The target is an HTH cro/C1-type domain-containing protein, a member of a helix-turn-helix family, and the sequence shown may be just one domain of it. Its binding site is a largely hydrophobic surface of helices and loops that also includes a few charged residues.

Target sequence: MTLSIDARALVIESIQDGLAQGTLEIGEAVRRLRVEVTGLHQSQFAKMCKISVRTLVHIEHGEGNQTLKSLNSVFRPFGLKMGVVRIRRDFS

The binder is a nanobody (VHH), and its variants begin from this sequence: EVQLVESGGGLVQPGRSLTLSCAASGFTVILYTMGWYRQAPGKQRELVAAIMFIAKEYADSVKGRFTISRDNAKNSIYLQMNSLRPEDTALYYCAAREILLKEYYWGQGTQVTVSS

In silico complex, binder last:
């Protein structure tokens, strides 16, 4: 099932909102951007972002000590970058 | 600094093929939603085809006849137009927009005329 271009743009906005609200983890966000927006396999996506496949796998799984540079590299194709948000008081 | 330069238009007979090219500068085409629009005299500009990453979309009137493609090494997009019809006659524009924005950058257009 292939999403339309407009629907893919809405997916990006939804992911950004989830990240800003703290309801979506960074690794899952990156995986969803790759799969739902680009449709690329990990090797293709890593090449586009100019990072290793191993780095991308670690990012998507929420593993390891990833640099700000590598995280920004995977978000840049979507017009996004790492930033800070206020700490929510509601810790469900 | 963003520039889109179309080429490949011309006069062709019905049933023939034509390939349009759009060379982009000032940005990287893979990072943008790229598209082809056309405008016939007295009509509104209409979407012909768009590409974003691997996703491609086509106007119903051109599905199965036209193919949009992208060459990242040449920072260019193309429109392969097969089985051309007189109603495909129009000024064809290359367009680019950032994925989350609505505003397009436009090229100058290249004329395609399909006539006997």
């Amino acid at each position: 099932m292939t999403l339309s271009i407009d629907a893919r743009a809405l997916v990006i906005e939804s992911i950004q909102d989830g990240l800003a609200q703290g309801t979506l983890e960074i690794g899952e966000a990156v995986r969803r951007l790759r799969v739902e927006v680009t449709g690329l396999h990990q090797s293709q996506f890593a090449k586009m972002c100019k990072i290793s496949v191993r780095t991308l796998v670690h990012i998507e799984h929420g593993e390891g000590n990833q640099t700000l540079k590598s995280l920004n590299s995977v978000f840049r194709p979507f017009g996004l970058k790492m930033g800070v948000v206020r700490i929510r008081r509601d810790f469900s | 600094e963003v520039q889109l330069v179309e080429s490949g238009g011309g006069l062709v007979q019905p049933g023939r093929s034509l390939t349009l090219s759009c060379a982009a500068s000032g940005f990287t085409v893979i990072l943008y939603t790229m598209g082809w629009y056309r405008q016939a005299p007295g009509k509104q500009r209409e979407l012909v085809a768009a590409i974003m990453f691997i996703a491609k979309e086509y106007a119903d009137s051109v599905k199965g006849r036209f193919t949009i493609s992208r060459d990242n090494a040449k920072n260019s997009i193309y429109l392969q137009m097969n089985s051309l019809r007189p109603e495909d006659t129009a000024l064809y524009y290359c367009a680019a927009r950032e994925i989350l924005l609505k505003e397009y950058y436009w090229g100058q257009g290249t004329q395609v005329t399909v006539s006997s």

Numbering runs sequentially along each chain and follows no antibody scheme. All structures and binding effects here are inferred by computation, and none has been observed.

Problem. In the binder's CDR2, what follows from changing Ala50 to Tyr and Ile51 to Thr?

Solution. Predicted binding is weaker, so the starting design remains the current lead. Both original residues only graze target Ile5, and the variant cannot be placed reliably on the target. Tyrosine may crowd the interface, or threonine may support the loop less well, but the effects cannot be separated.

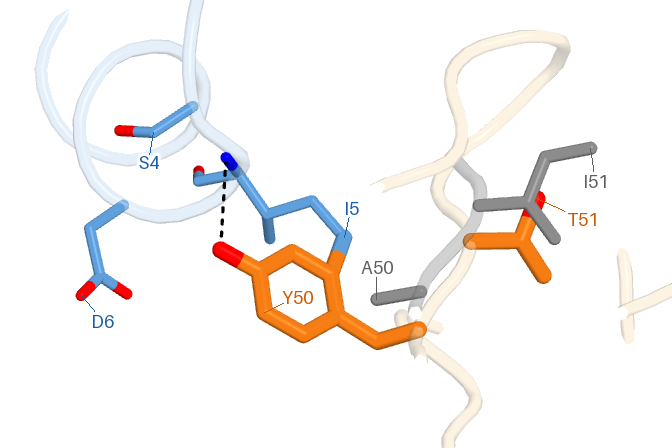
Ala50 to Tyr and Ile51 to Thr near target Ser4, Ile5 and Asp6, with old side chains gray, new ones orange and target residues blue. The close-ups each come from a single predicted structure, whose polar contacts are dashed; the text follows the consensus of the predictions, so the two can differ.

Problem. How does the design fare with Phe53 to Trp and Glu57 to Trp, both in CDR2?

Solution. It is strongly disfavored by the calculation. In the current lead, Phe53 nestles among target Val37, Thr38, Met48, Pro77 and Phe78, while Glu57 lies against target Ser4 and Ile5 and hydrogen-bonds to the Ile5 backbone. No dependable pose emerges for the variant. Either bulky indole could be a poor fit.

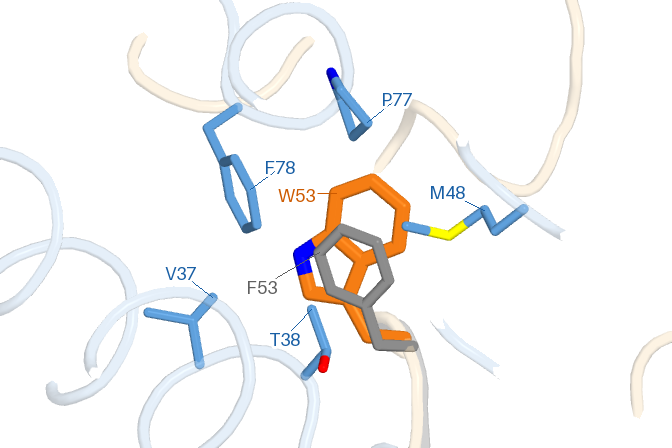
Phe53 to Trp, with the variant laid onto the earlier pose, among target Val37, Thr38, Met48, Pro77 and Phe78.

Problem. What happens with Leu31 to Phe in CDR1 and Met52 to Leu in CDR2?

Solution. The design is predicted to bind better and becomes the current lead. Leu31 touches target Pro77, whereas Phe31 reaches Arg76 as well. Leu52 keeps methionine's contact with target Ile5 but gives up Arg8. The broad ring may cover more surface, and leucine may fit with less flexibility, though neither substitution can be credited alone.

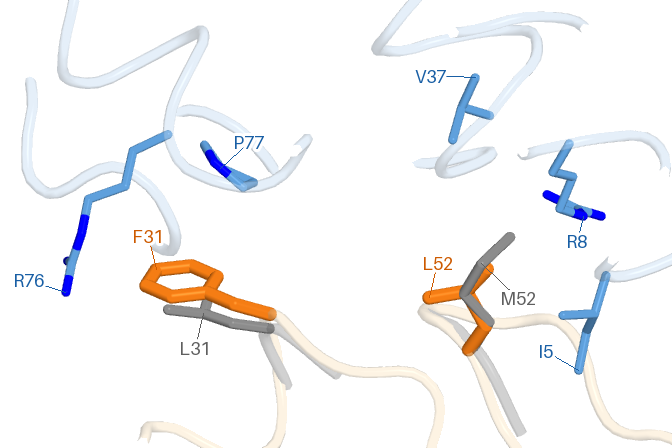
Leu31 to Phe and Met52 to Leu, with target Ile5, Arg8, Val37, Arg76 and Pro77.

Problem. Does pairing Leu52 to Val with Glu57 to Gly in CDR2 help or hurt?

Solution. The pair brings a large predicted loss. Both original residues touch target Ile5, and the variant has no convincing placement. Valine has less reach, and glycine cannot supply a side-chain hydrogen bond, so either could loosen the hold on this segment.

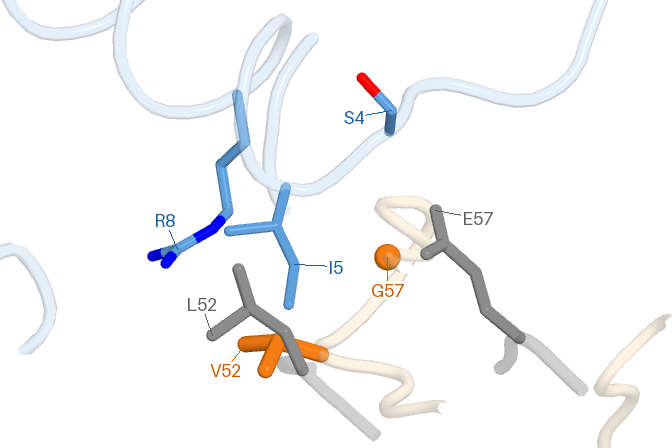
Leu52 to Val and Glu57 to Gly beside target Ser4, Ile5 and Arg8.

Problem. What is the effect of Glu57 to Met on its own?

Solution. Predicted binding is much weaker, and the pose becomes uncertain. Methionine is about as long as glutamate but lacks the carboxylate, which is well suited to accepting a hydrogen bond from the backbone of target Ile5. This suggests that the polar group matters more than simply filling the space.

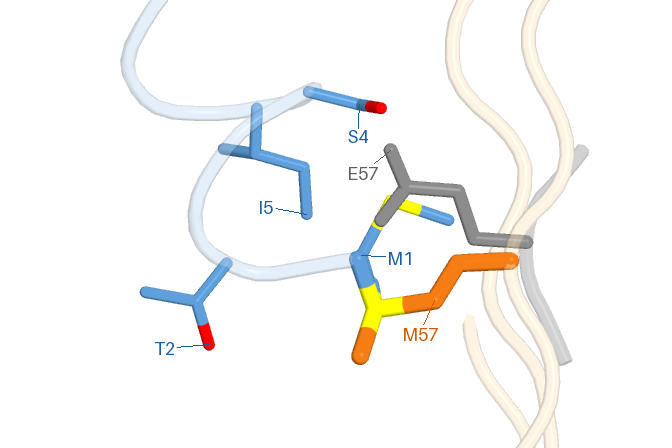
Glu57 to Met near target Met1, Thr2, Ser4 and Ile5.

Problem. In CDR3, how does Leu100 to Ala compare with the current lead?

Solution. This design is predicted to bind far worse. Leucine rests against Ile12 on a target helix, while alanine makes no lasting contact. A methyl group is probably too short to cover that hydrophobic surface.

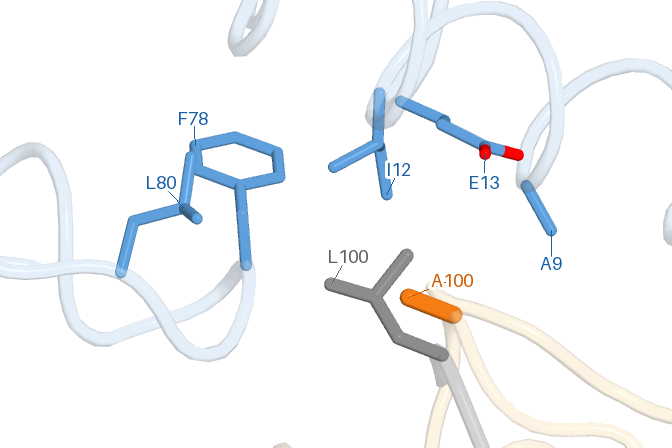
Leu100 to Ala, with target Ala9, Ile12, Glu13, Phe78 and Leu80.

Problem. Phe53 to Tyr adds a hydroxyl to a CDR2 ring. What does that do?

Solution. It is predicted to weaken binding sharply. Tyrosine keeps the contacts with target Val37, Thr38 and Phe78 and forms a hydrogen bond to the Pro77 backbone, but it loses the packing against Met48 and Pro77. The new bond apparently cannot repay the disturbed fit and the cost of taking a hydroxyl out of water.

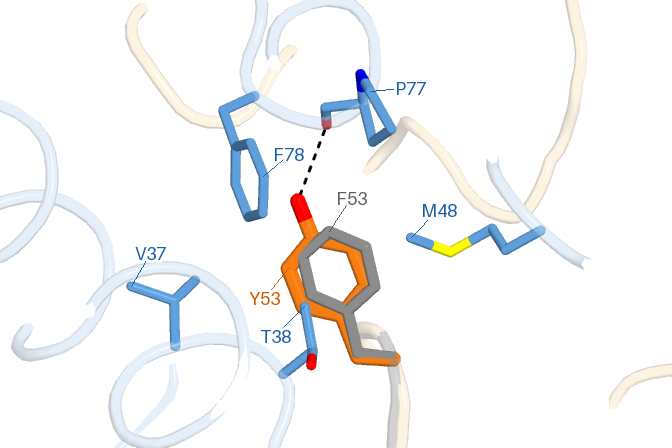
Phe53 to Tyr among target Val37, Thr38, Met48, Pro77 and Phe78.

Problem. What results from Ile54 to Tyr together with Glu57 to Phe in CDR2?

Solution. The calculation strongly disfavors the design and finds no reliable pose for it. In the current lead, Ile54 touches target Gly39, and Glu57 bonds to the target backbone. A phenylalanine side chain cannot make that bond, which may be enough to explain the loss, so the tyrosine's effect is unknown.

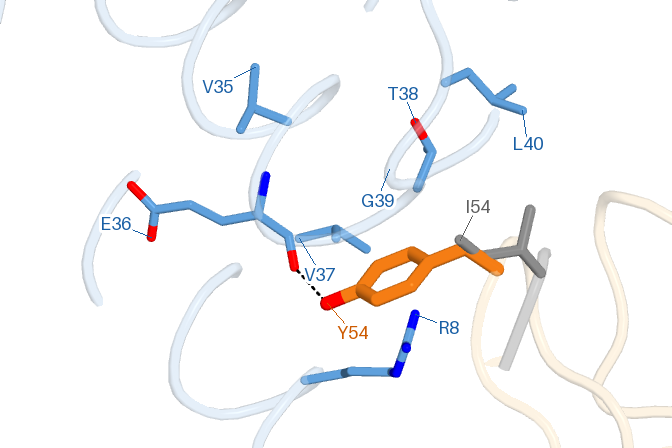
Ile54 to Tyr beside target Arg8 and the stretch from Val35 to Leu40.

Problem. How does Leu100 to Arg in CDR3 turn out?

Solution. It is a predicted loss. Arginine contacts target Glu13 in place of Ile12, and the binder shifts. Its Thr33 and Ala50 now meet target Ile5, and its Leu52 meets Ala9, but its Ile30 leaves target Met48 and its Phe31 leaves Arg76 and Pro77. The new contacts seem not to make up for the lost hydrophobic packing.

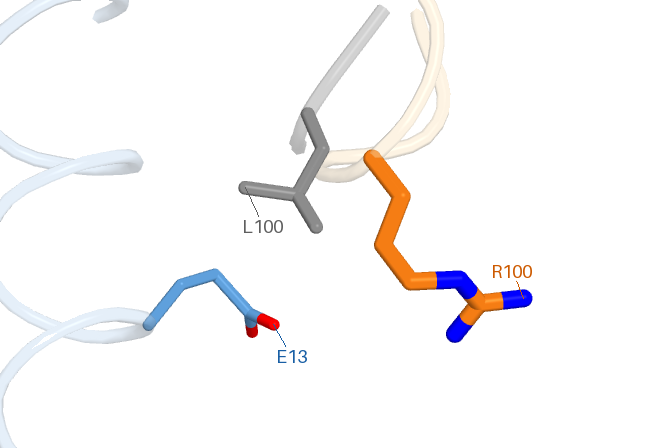
Leu100 to Arg near target Glu13, with the old binder laid onto the new pose.

Problem. What does Ile54 to Thr do in CDR2?

Solution. It is predicted to strengthen binding, and this design becomes the current lead. Where isoleucine leans on target Gly39, threonine hydrogen-bonds to the backbone of Thr38 and touches Leu40. Its hydroxyl and methyl groups plausibly suit a spot that offers both exposed backbone and a nonpolar side chain.

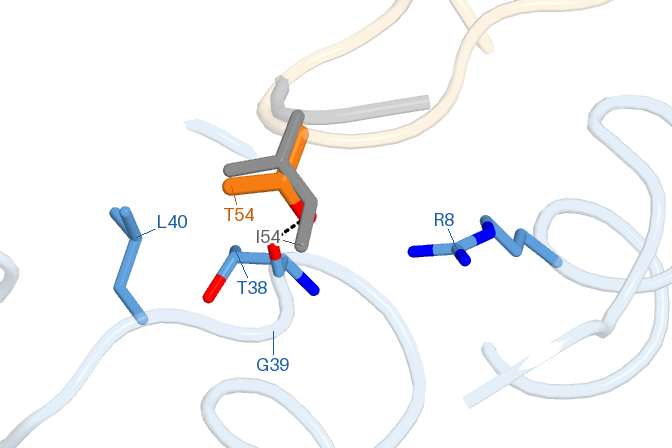
Ile54 to Thr, with target Arg8, Thr38, Gly39 and Leu40.

Problem. How do Thr54 to Ser in CDR2 and Leu100 to Ile in CDR3 fare together?

Solution. Predicted binding is far weaker. Serine retains the bond to target Thr38 but loses Leu40. Ile100 still touches target Ile12 and adds Leu80, while binder Ile99 gains target Ala9. The missing methyl or the altered branching may matter, but the contacts do not readily explain so large a loss.

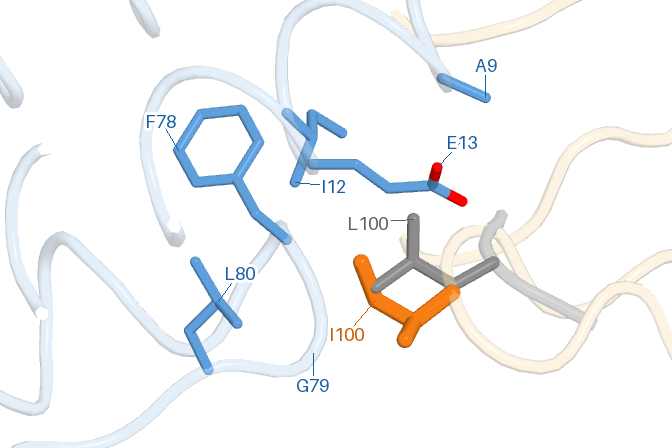
Leu100 to Ile near target Ala9, Ile12, Glu13, Phe78 and Leu80.

Problem. What follows from Arg97 to Ser in CDR3?

Solution. The design is predicted to bind worse. Arginine forms a salt bridge with target Asp6, whereas the short, neutral serine has no consistent target partner. Binder Ile99 picks up target Ala9 and binder Leu100 picks up Glu13, apparently too little to replace the charge pair.

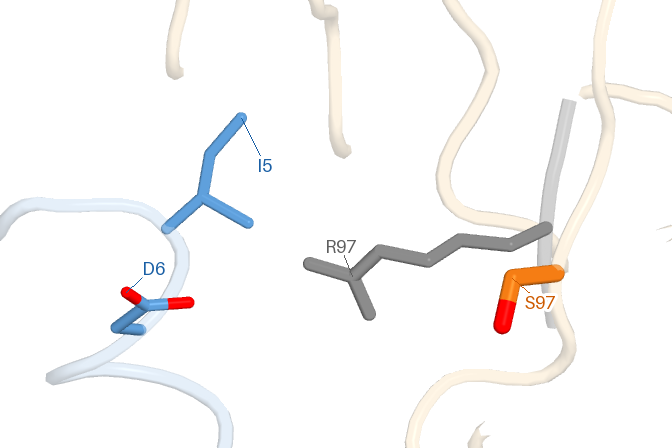
Arg97 to Ser beside target Ile5 and Asp6.

Problem. In CDR1, which way does Phe31 to Ala move the prediction?

Solution. The substitution is disfavored by the calculation. Phenylalanine touches target Pro77 in the current lead, and alanine does too, so no lost partner explains the result. The ring probably buries more surface than a methyl can.

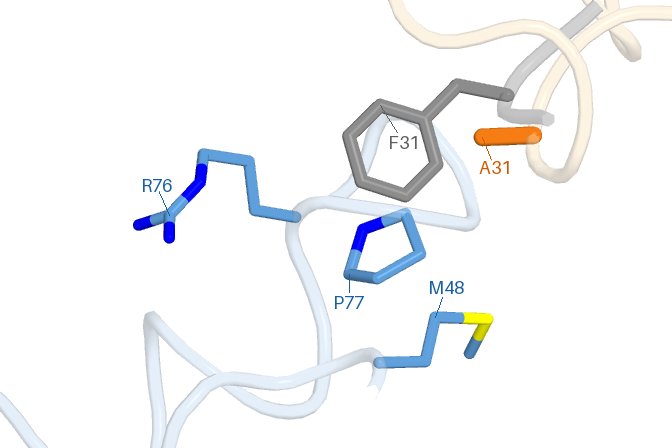
Phe31 to Ala, with target Met48, Arg76 and Pro77.

Problem. What happens when Phe53 to Ser in CDR2 is combined with Ile99 to Met in CDR3?

Solution. There is a large predicted loss, with no trustworthy pose. Serine removes the ring that sits among target Val37, Met48, Phe78 and their neighbors, while methionine replaces an isoleucine lying against target Ile12 and Phe78. The emptied pocket is a likely cause, although either substitution could contribute.

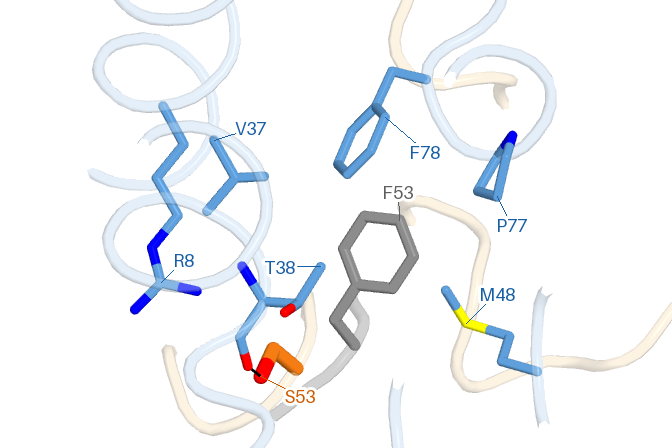
Phe53 to Ser among target Arg8, Val37, Thr38, Met48, Pro77 and Phe78.

Problem. How does the current lead respond to Leu52 to Gly in CDR2?

Solution. The variant is predicted to bind much worse and cannot be positioned with confidence. Glycine removes the side chain that meets target Ile5. It may also loosen the backbone right beside binder Phe53.

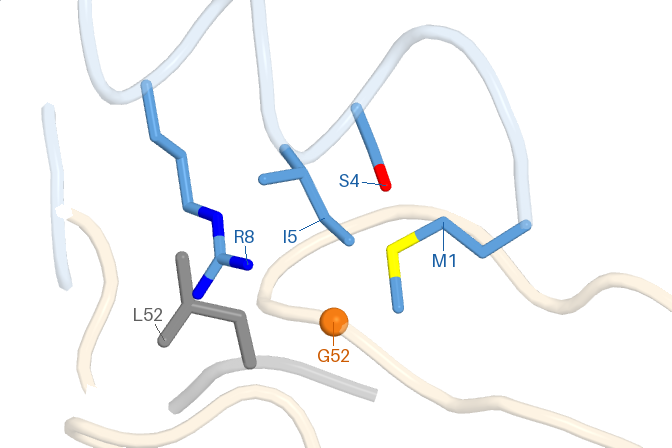
Leu52 to Gly near target Met1, Ser4, Ile5 and Arg8.

Problem. What is the effect of Thr33 to Val in CDR1?

Solution. It gives a predicted gain, and the design becomes the current lead. Threonine only brushes target Ile5, while valine settles against it, and binder Ile99 and Leu100 both gain contact with target Ala9. Exchanging a hydroxyl for a methyl preserves the shape and probably gives Ile5 a more compatible, nonpolar neighbor.

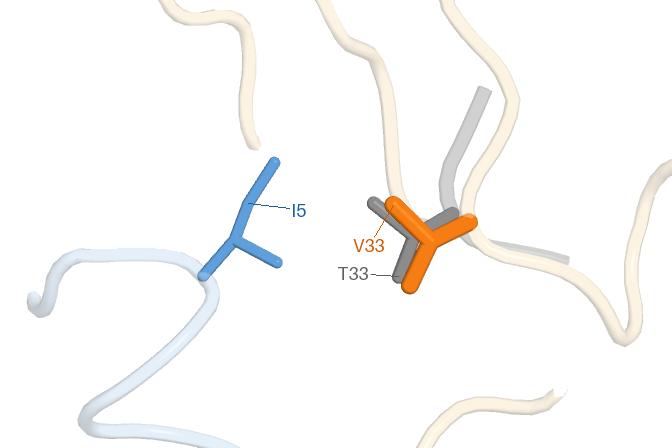
Thr33 to Val beside target Ile5.

The best design of the series carries Leu31 to Phe, Thr33 to Val, Met52 to Leu and Ile54 to Thr. It is predicted to bind far better than the start, with moderate confidence in the modelled interface.

Its sequence is: EVQLVESGGGLVQPGRSLTLSCAASGFTVIFYVMGWYRQAPGKQRELVAAILFTAKEYADSVKGRFTISRDNAKNSIYLQMNSLRPEDTALYYCAAREILLKEYYWGQGTQVTVSS

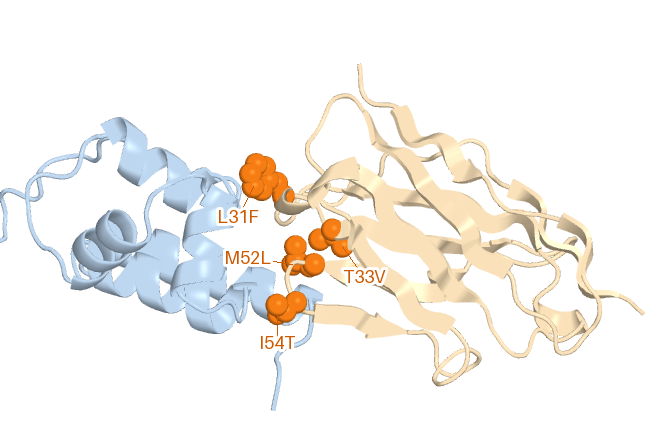
The whole final complex, with the target pale blue, the binder pale orange and side chains that differ from the start as orange spheres.

Against this target, the predictions favor closely fitted hydrophobic side chains supported by a few polar contacts. Binder Phe53 occupies the patch formed by target Val37, Thr38, Met48, Pro77 and Phe78. Nearby, binder Ile30 meets Met48, and position 31 does better with phenylalanine than with alanine. The binder's aliphatic Val33 and Leu52 cover target Ile5, while its Ile99 and Leu100 cover Ala9 and Ile12. The favored polar residues on the binder are Glu57 for the backbone of target Ile5, Arg97 for Asp6, and Thr54 for both the Thr38 backbone and Leu40.

The predictions argue against stripping the side chains at binder positions 31, 52 and 100, putting arginine at 100, adding a hydroxyl to Phe53, or giving up the charged groups at 57 and 97. Designs with new bulky aromatics in CDR2 are also disfavored, though tested only as paired substitutions, as is the seemingly mild combination of Ser54 and Ile100.